Q: The target is immunity protein 35 of a polymorphic toxin system, from Saccharothrix: MTATLADEVPEPGGSTSFAEAEFEALIQGILKEDPPRLFAIVEEYGEREDAHVGAWGLAFSDHAEVITTEGTLRVGTQSADSALRFFKAPNITPRVVWADGLDDTWSGVTR

The starting nanobody, numbered sequentially, is: QVQLQESGGGLVQAGGSLRLSCAASGNILIGFTSGWYRQAPGKEREFVAAIGASGRPNYADSVKGRFTISRDNAKNTVYLQMNSLKPEDTAVYYCASPGTDYWGQGTQVTVSS

Predicted starting complex, target first:
Amino acid sequence: MTATLADEVPEPGGSTSFAEAEFEALIQGILKEDPPRLFAIVEEYGEREDAHVGAWGLAFSDHAEVITTEGTLRVGTQSADSALRFFKAPNITPRVVWADGLDDTWSGVTR
Amino acid sequence: QVQLQESGGGLVQAGGSLRLSCAASGNILIGFTSGWYRQAPGKEREFVAAIGASGRPNYADSVKGRFTISRDNAKNTVYLQMNSLKPEDTAVYYCASPGTDYWGQGTQVTVSS
């Protein structure tokens, strides 16, 4: 995937720069190239008895970075799923929950 | 080389209290989910308590209300406060972190009547 503004006409006056809207479009294109995915590691206690967020993370194409909610630890892992081993115990079942697909459900409408 | 070191065990009368500590050394980090387990002679190792990375504790039914797990991340140490001890709590107590394959040697707790 490529995004370019090379064909757009420069601002008048001879100086080479992007117009503000063109530059904002360039930035959006860069962010879409290969953005990391936001996730949480959610700790399920018992069988759906309780849940707490144990960590948040960013999953890149070849690794993930995970930060515990108490902010005391950060760990790099091969993937979001491979981080789960740090959060398991009897009666605690961790799972990866992707937050990047929850934007619509987070809009302040609870349904 | 890399060890979890349990301490604080001993002999105590029924109704008494003990506080176990688990210090992690090397590259073991206890700020993730951590827990305590125990094994009595002739029995399987059983879950006692865990504390999630969120800090939320969780207990086996047999110890709820009597035992409290806690963690001090700055000291890389997990604690188990054991109150109202009963003879059936007699066991070797082990700490473990799910991110490691290592268990310590354990600490013996003996509760006499």

A: All structures and binding effects here come from computation, not measurement.

Q: What happens with lysine in place of the binder's Thr33 and aspartate in place of Gly52?

A: The pair is expected to hurt greatly. Thr33, in CDR1, hydrogen-bonds to the backbone of target Phe86 and Phe87, while Gly52, in CDR2, grazes target Glu43. The variant has no reliable pose; perhaps these spots cannot accommodate charges.

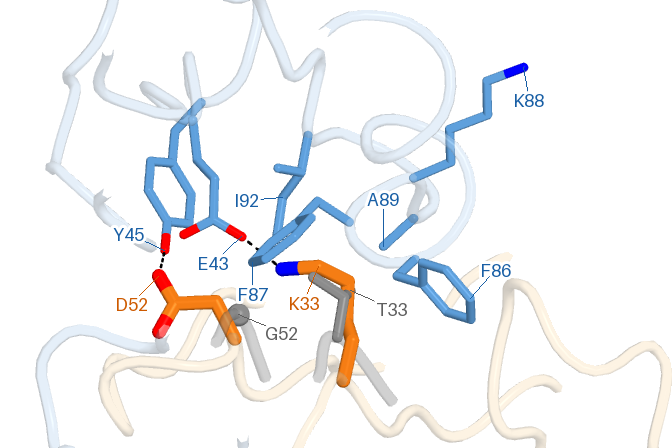
Lysine in place of Thr33 and aspartate in place of Gly52 (old side chains gray, new orange), with target Glu43, Phe86 and Phe87 (blue). The close-ups each come from a single predicted structure, whose polar contacts are dashed; the text goes by what most predictions agree on, which may be fewer bonds.

Q: And lysine in place of Thr33 with threonine in place of Tyr59?

A: The modelled interaction again gets much weaker, with no dependable pose. Tyr59, in CDR2, makes no lasting target contact, so suspicion falls on the shared lysine.

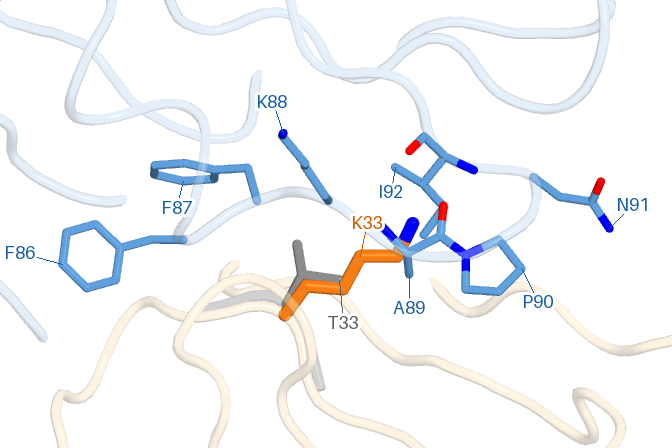
Lysine in place of Thr33, overlaid on the earlier pose, with target Phe86 and Phe87.

Q: What about tyrosine in place of Phe32 and asparagine in place of Ser54?

A: This is computed to be highly unfavorable. Phe32, in CDR1, nestles among target Thr68, Leu73, Val75, Phe86 and Phe87, and Ser54, in CDR2, hydrogen-bonds to target Glu43. Tyrosine's hydroxyl may suit that greasy patch poorly, but the new contacts are uncertain.

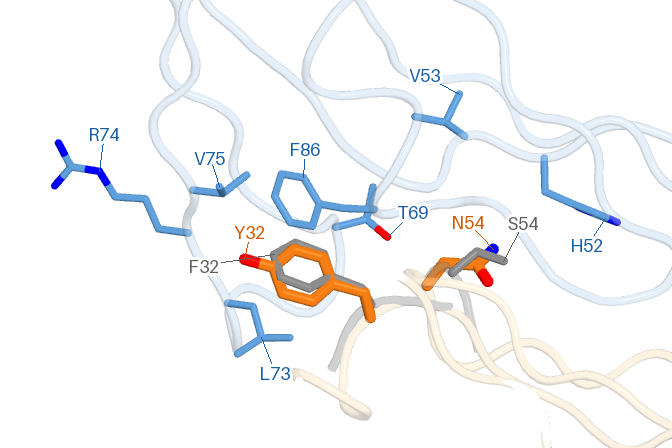
Tyrosine in place of Phe32 and asparagine in place of Ser54, with target His52, Leu73 and Phe86.

Q: Proline in place of Ser54 and serine in place of Gly55?

A: The modelled interface deteriorates. Ser55 gains a hydrogen bond to target Glu70, but proline, unable to donate one, loses both bonds to target Glu43. The binder's Thr33 also loses its bonds to the target backbone.

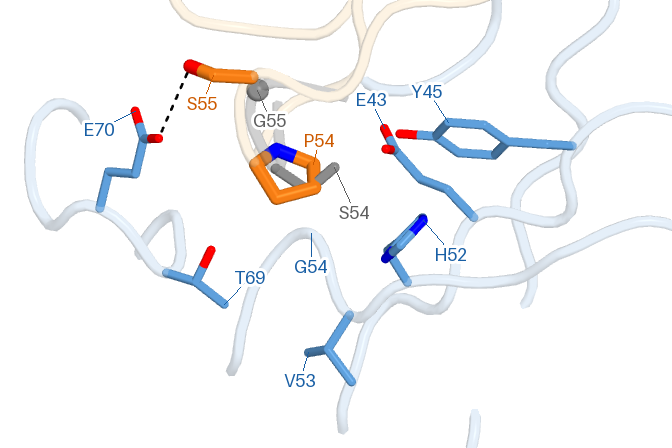
Proline in place of Ser54 and serine in place of Gly55, with target Glu43 and Glu70.

Q: How does tryptophan in place of Phe32 fare with threonine in place of Ser54?

A: The variant is expected to be a much weaker binder. It cannot be placed reliably, though tryptophan may be too bulky for phenylalanine's niche.

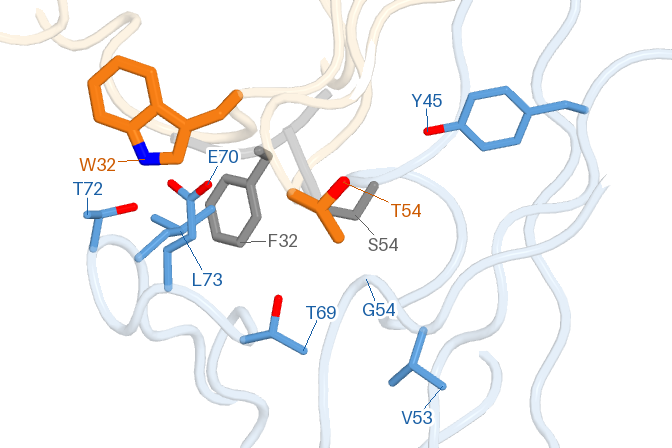
Tryptophan in place of Phe32 and threonine in place of Ser54, with target Tyr45 and Leu73.

Q: And tryptophan in place of Phe32 with phenylalanine in place of Ser54?

A: This is expected to hurt, though less severely. The hydroxyl that bonds to target Glu43 is gone, and without a trustworthy pose the milder loss is unexplained.

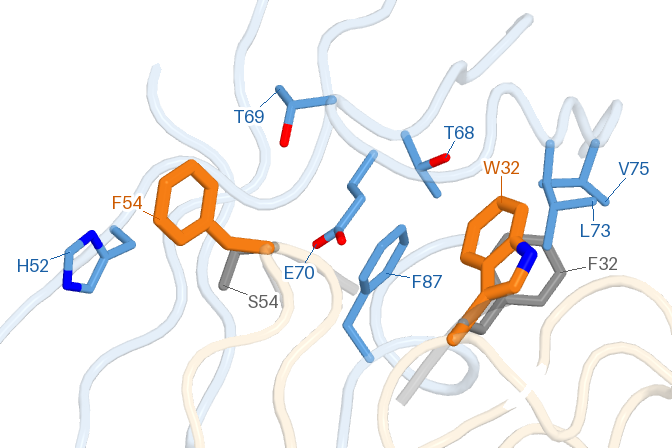
Tryptophan in place of Phe32 and phenylalanine in place of Ser54, with target His52, Val75 and Phe87.

Q: What of tyrosine in place of Gly55 and lysine in place of Arg56?

A: The modelled interaction gets weaker. In CDR2, Tyr55 rests against target Glu70, and Lys56 keeps arginine's contacts with target Tyr45 and His52. However, the salt bridge to target Asp50 disappears, as do Ser54's bonds to target Glu43, which may outweigh the added packing.

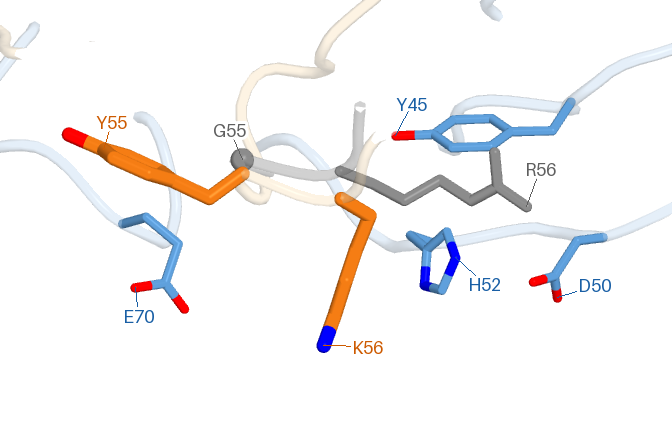
Tyrosine in place of Gly55 and lysine in place of Arg56, with target Tyr45, Asp50 and Glu70.

Q: Alanine in place of Thr33 and threonine in place of Ala53?

A: That is computed to be unfavorable, so the starting design remains the incumbent. Both original residues lie against target Phe87. Shrinking one and enlarging the other may spoil the fit, but the pose is uncertain.

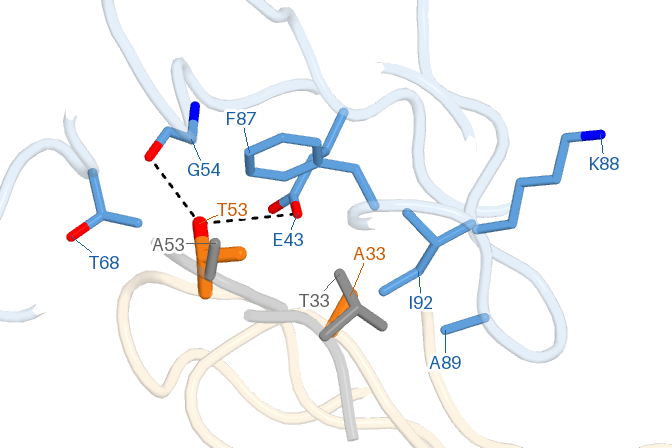
Alanine in place of Thr33 and threonine in place of Ala53, with target Glu43, Gly54 and Phe87.

Q: What about valine in place of Thr33 and serine in place of Asn58?

A: The modelled interface improves, making this the incumbent. Val33 keeps the backbone bond to target Phe86 and contacts target Phe87 and Ile92; exchanging a hydroxyl for a methyl plausibly suits these hydrophobic neighbors. Ser58, in CDR2, hydrogen-bonds to target Asn91, whereas asparagine reaches the backbone of target Pro90. Either substitution could be responsible.

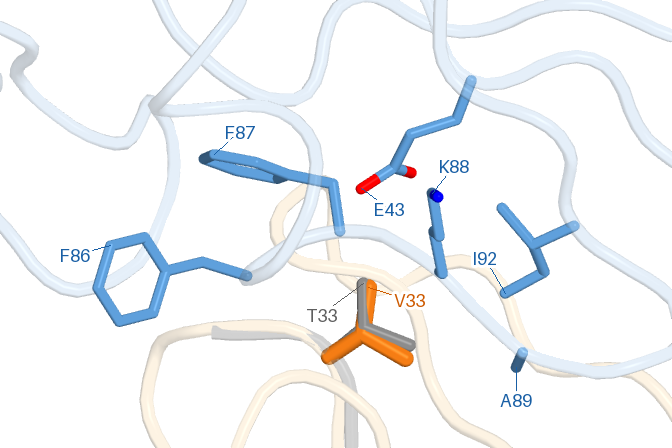
Valine in place of Thr33, with target Phe86, Phe87 and Ile92.

Q: Methionine in place of Ser54 and glutamate in place of Thr100?

A: This step is expected to help, and both substitutions carry forward. Met54 trades hydrogen bonds with target Glu43 and Tyr45 for packing against target Thr69. Glu100 only brushes the target, but its CDR3 neighbors engage: Pro98 meets target Phe86, Gly99 bonds to that residue's backbone, and Asp101 reaches target Arg85. That closer fit may explain the gain.

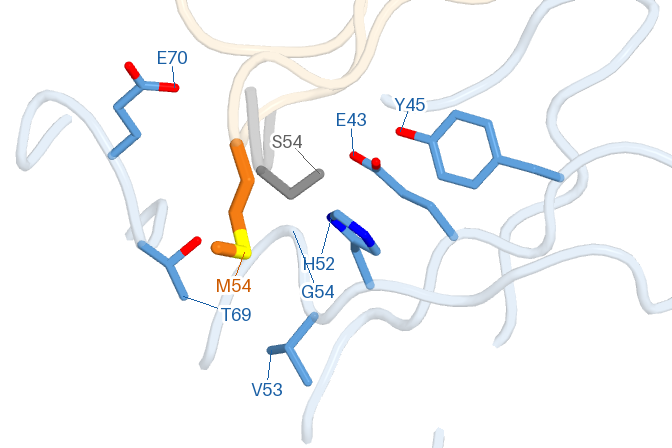
Methionine in place of Ser54, with target Glu43, Tyr45 and Thr69.

Q: How about proline in place of Arg56 and threonine in place of Gly99?

A: The modelled interaction gets far weaker. No clear pose emerges, but proline cannot form the salt bridge to target Asp50, and threonine may distort the backbone that bonds to target Phe86.

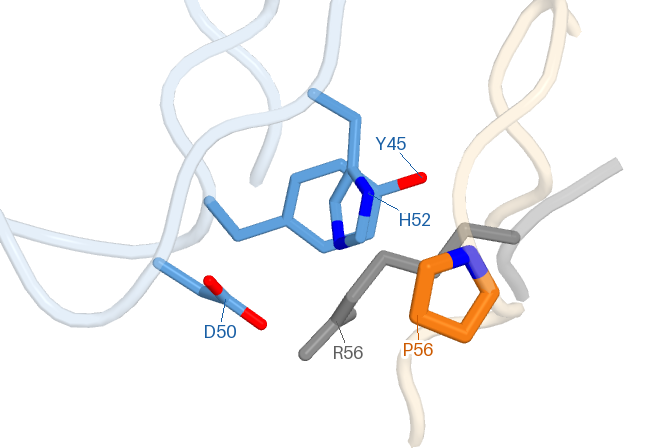
Proline in place of Arg56, with target Tyr45, Asp50 and His52.

Q: Leucine in place of Gly31 and phenylalanine in place of Tyr59?

A: The modelled interface deteriorates sharply. The old residues merely skim the target, and neither replacement holds a contact. The binder's Val33 and Gly99 both lose their backbone bonds to target Phe86, suggesting an indirect shift, perhaps because CDR1 needs glycine's flexibility.

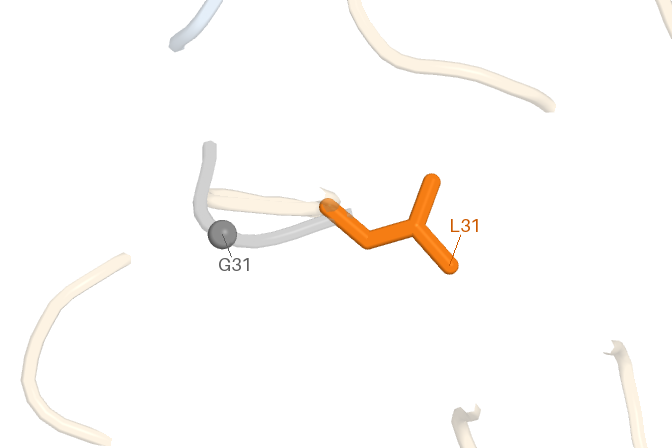
Leucine in place of Gly31, with the old binder overlaid on the new pose and no target residue near enough to draw.

Q: What happens with serine in place of Met54 and asparagine in place of Tyr59?

A: This is expected to be a stronger binder and becomes the incumbent. Restored Ser54 leaves target Thr69, hydrogen-bonds to target Glu43 and contacts target His52. Asn59, like tyrosine, hardly reaches target Asn91. The recovered bond may contribute, and the earlier gain may owe little to methionine, but neither step isolates it.

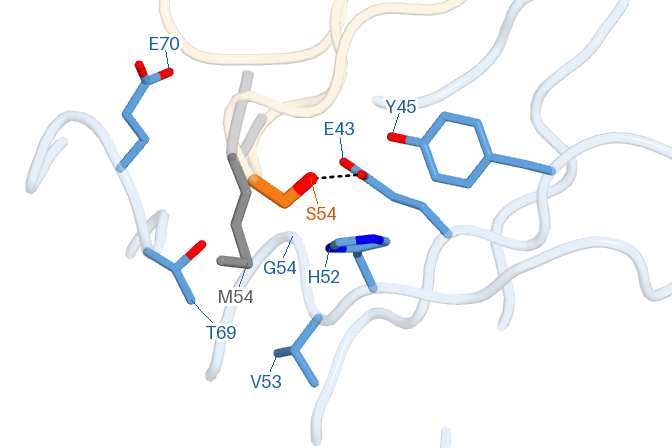
Serine in place of Met54, with target Glu43, His52 and Thr69.

Q: Alanine in place of Val33 and tyrosine in place of Asp101?

A: Together they are computed to be strongly unfavorable. The shorter Ala33 still contacts target Phe87 but misses Ile92. Tyr101 lies against target Arg85 but, being neutral, cannot replace the incumbent's salt bridge there. Both losses may matter.

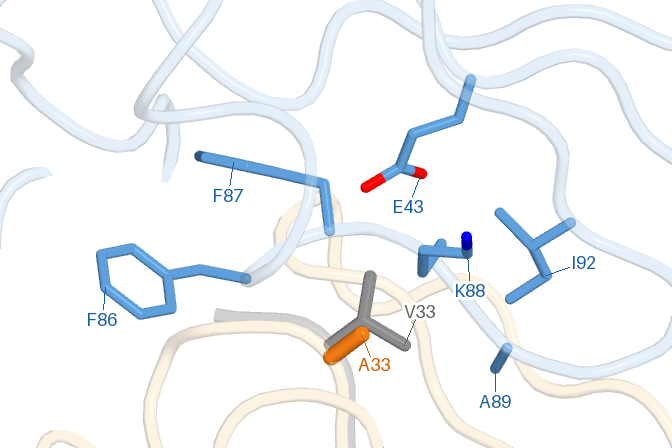
Alanine in place of Val33, with target Phe86, Phe87 and Ile92.

Q: And methionine in place of Asn59 with glycine in place of Pro98?

A: The pair is expected to hurt. Binder position 59 stays peripheral, while glycine gives up proline's packing against target Phe86 and may loosen CDR3. Val33 also loses touch with target Ile92.

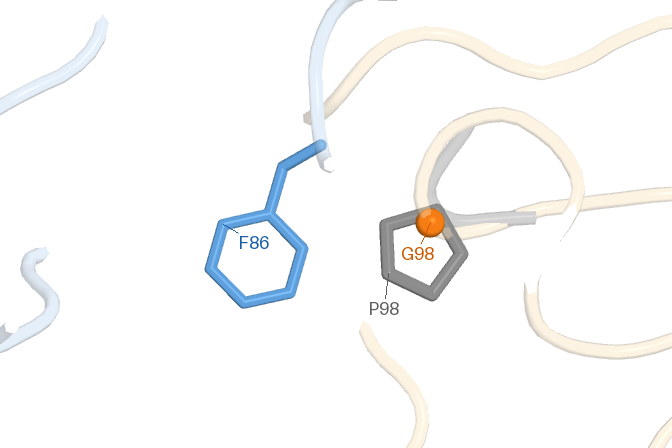
Glycine in place of Pro98, with target Phe86.

Q: What about alanine in place of Gly31 and threonine in place of Asp101?

A: The modelled interaction gets much weaker. Ala31 gains contact with target Leu73, but Thr101 loses the salt bridge to target Arg85, and both backbone bonds to target Phe86 disappear. The extra packing apparently cannot compensate.

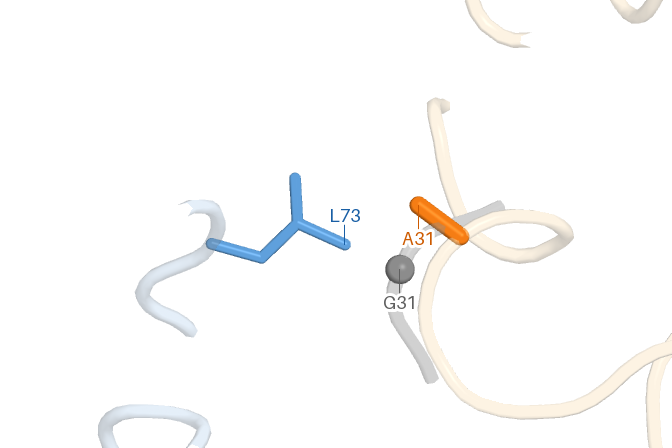
Alanine in place of Gly31, with target Leu73.

Q: Which design comes out best overall?

A: The incumbent carrying Val33, Ser58, Asn59 and Glu100 is expected to be a much stronger binder than the start, with moderate confidence in its modelled interface. Its sequence is: QVQLQESGGGLVQAGGSLRLSCAASGNILIGFVSGWYRQAPGKEREFVAAIGASGRPSNADSVKGRFTISRDNAKNTVYLQMNSLKPEDTAVYYCASPGEDYWGQGTQVTVSS

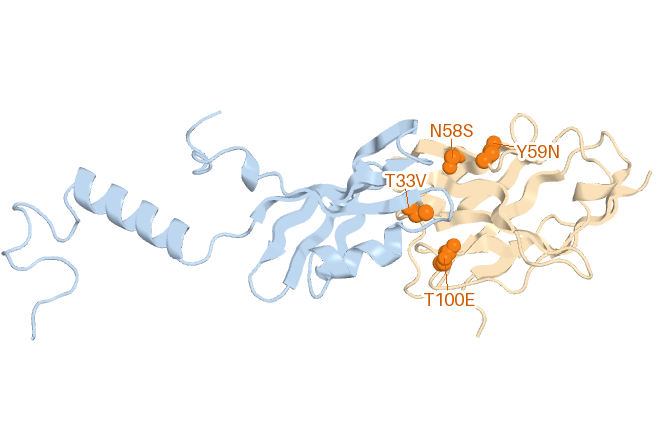
The whole complex, target pale blue and binder pale orange, with side chains that differ from the start as orange spheres.

Q: What does this target want from a binder?

A: The predictions favor closely fitted hydrophobic side chains around target Phe86 and Phe87: phenylalanine at binder position 32, valine at 33, alanine at 53 and proline at 98. Backbone bonds from Val33 and Gly99 to target Phe86 appear to anchor this patch, while framework Tyr37 and Phe47 cover target Pro90.

Around it, they favor small hydrogen-bonding residues, Ser54 for target Glu43 and Ser58 for target Asn91, and complementary charges: binder Arg56, Arg71 and Asp101 opposite target Asp50, Glu70 and Arg85, respectively.

They disfavor larger aromatics at binder position 32, lysine or alanine at 33, and replacing Gly31, Arg56 or Asp101. Because the substitutions come in pairs, each single-position preference remains an inference.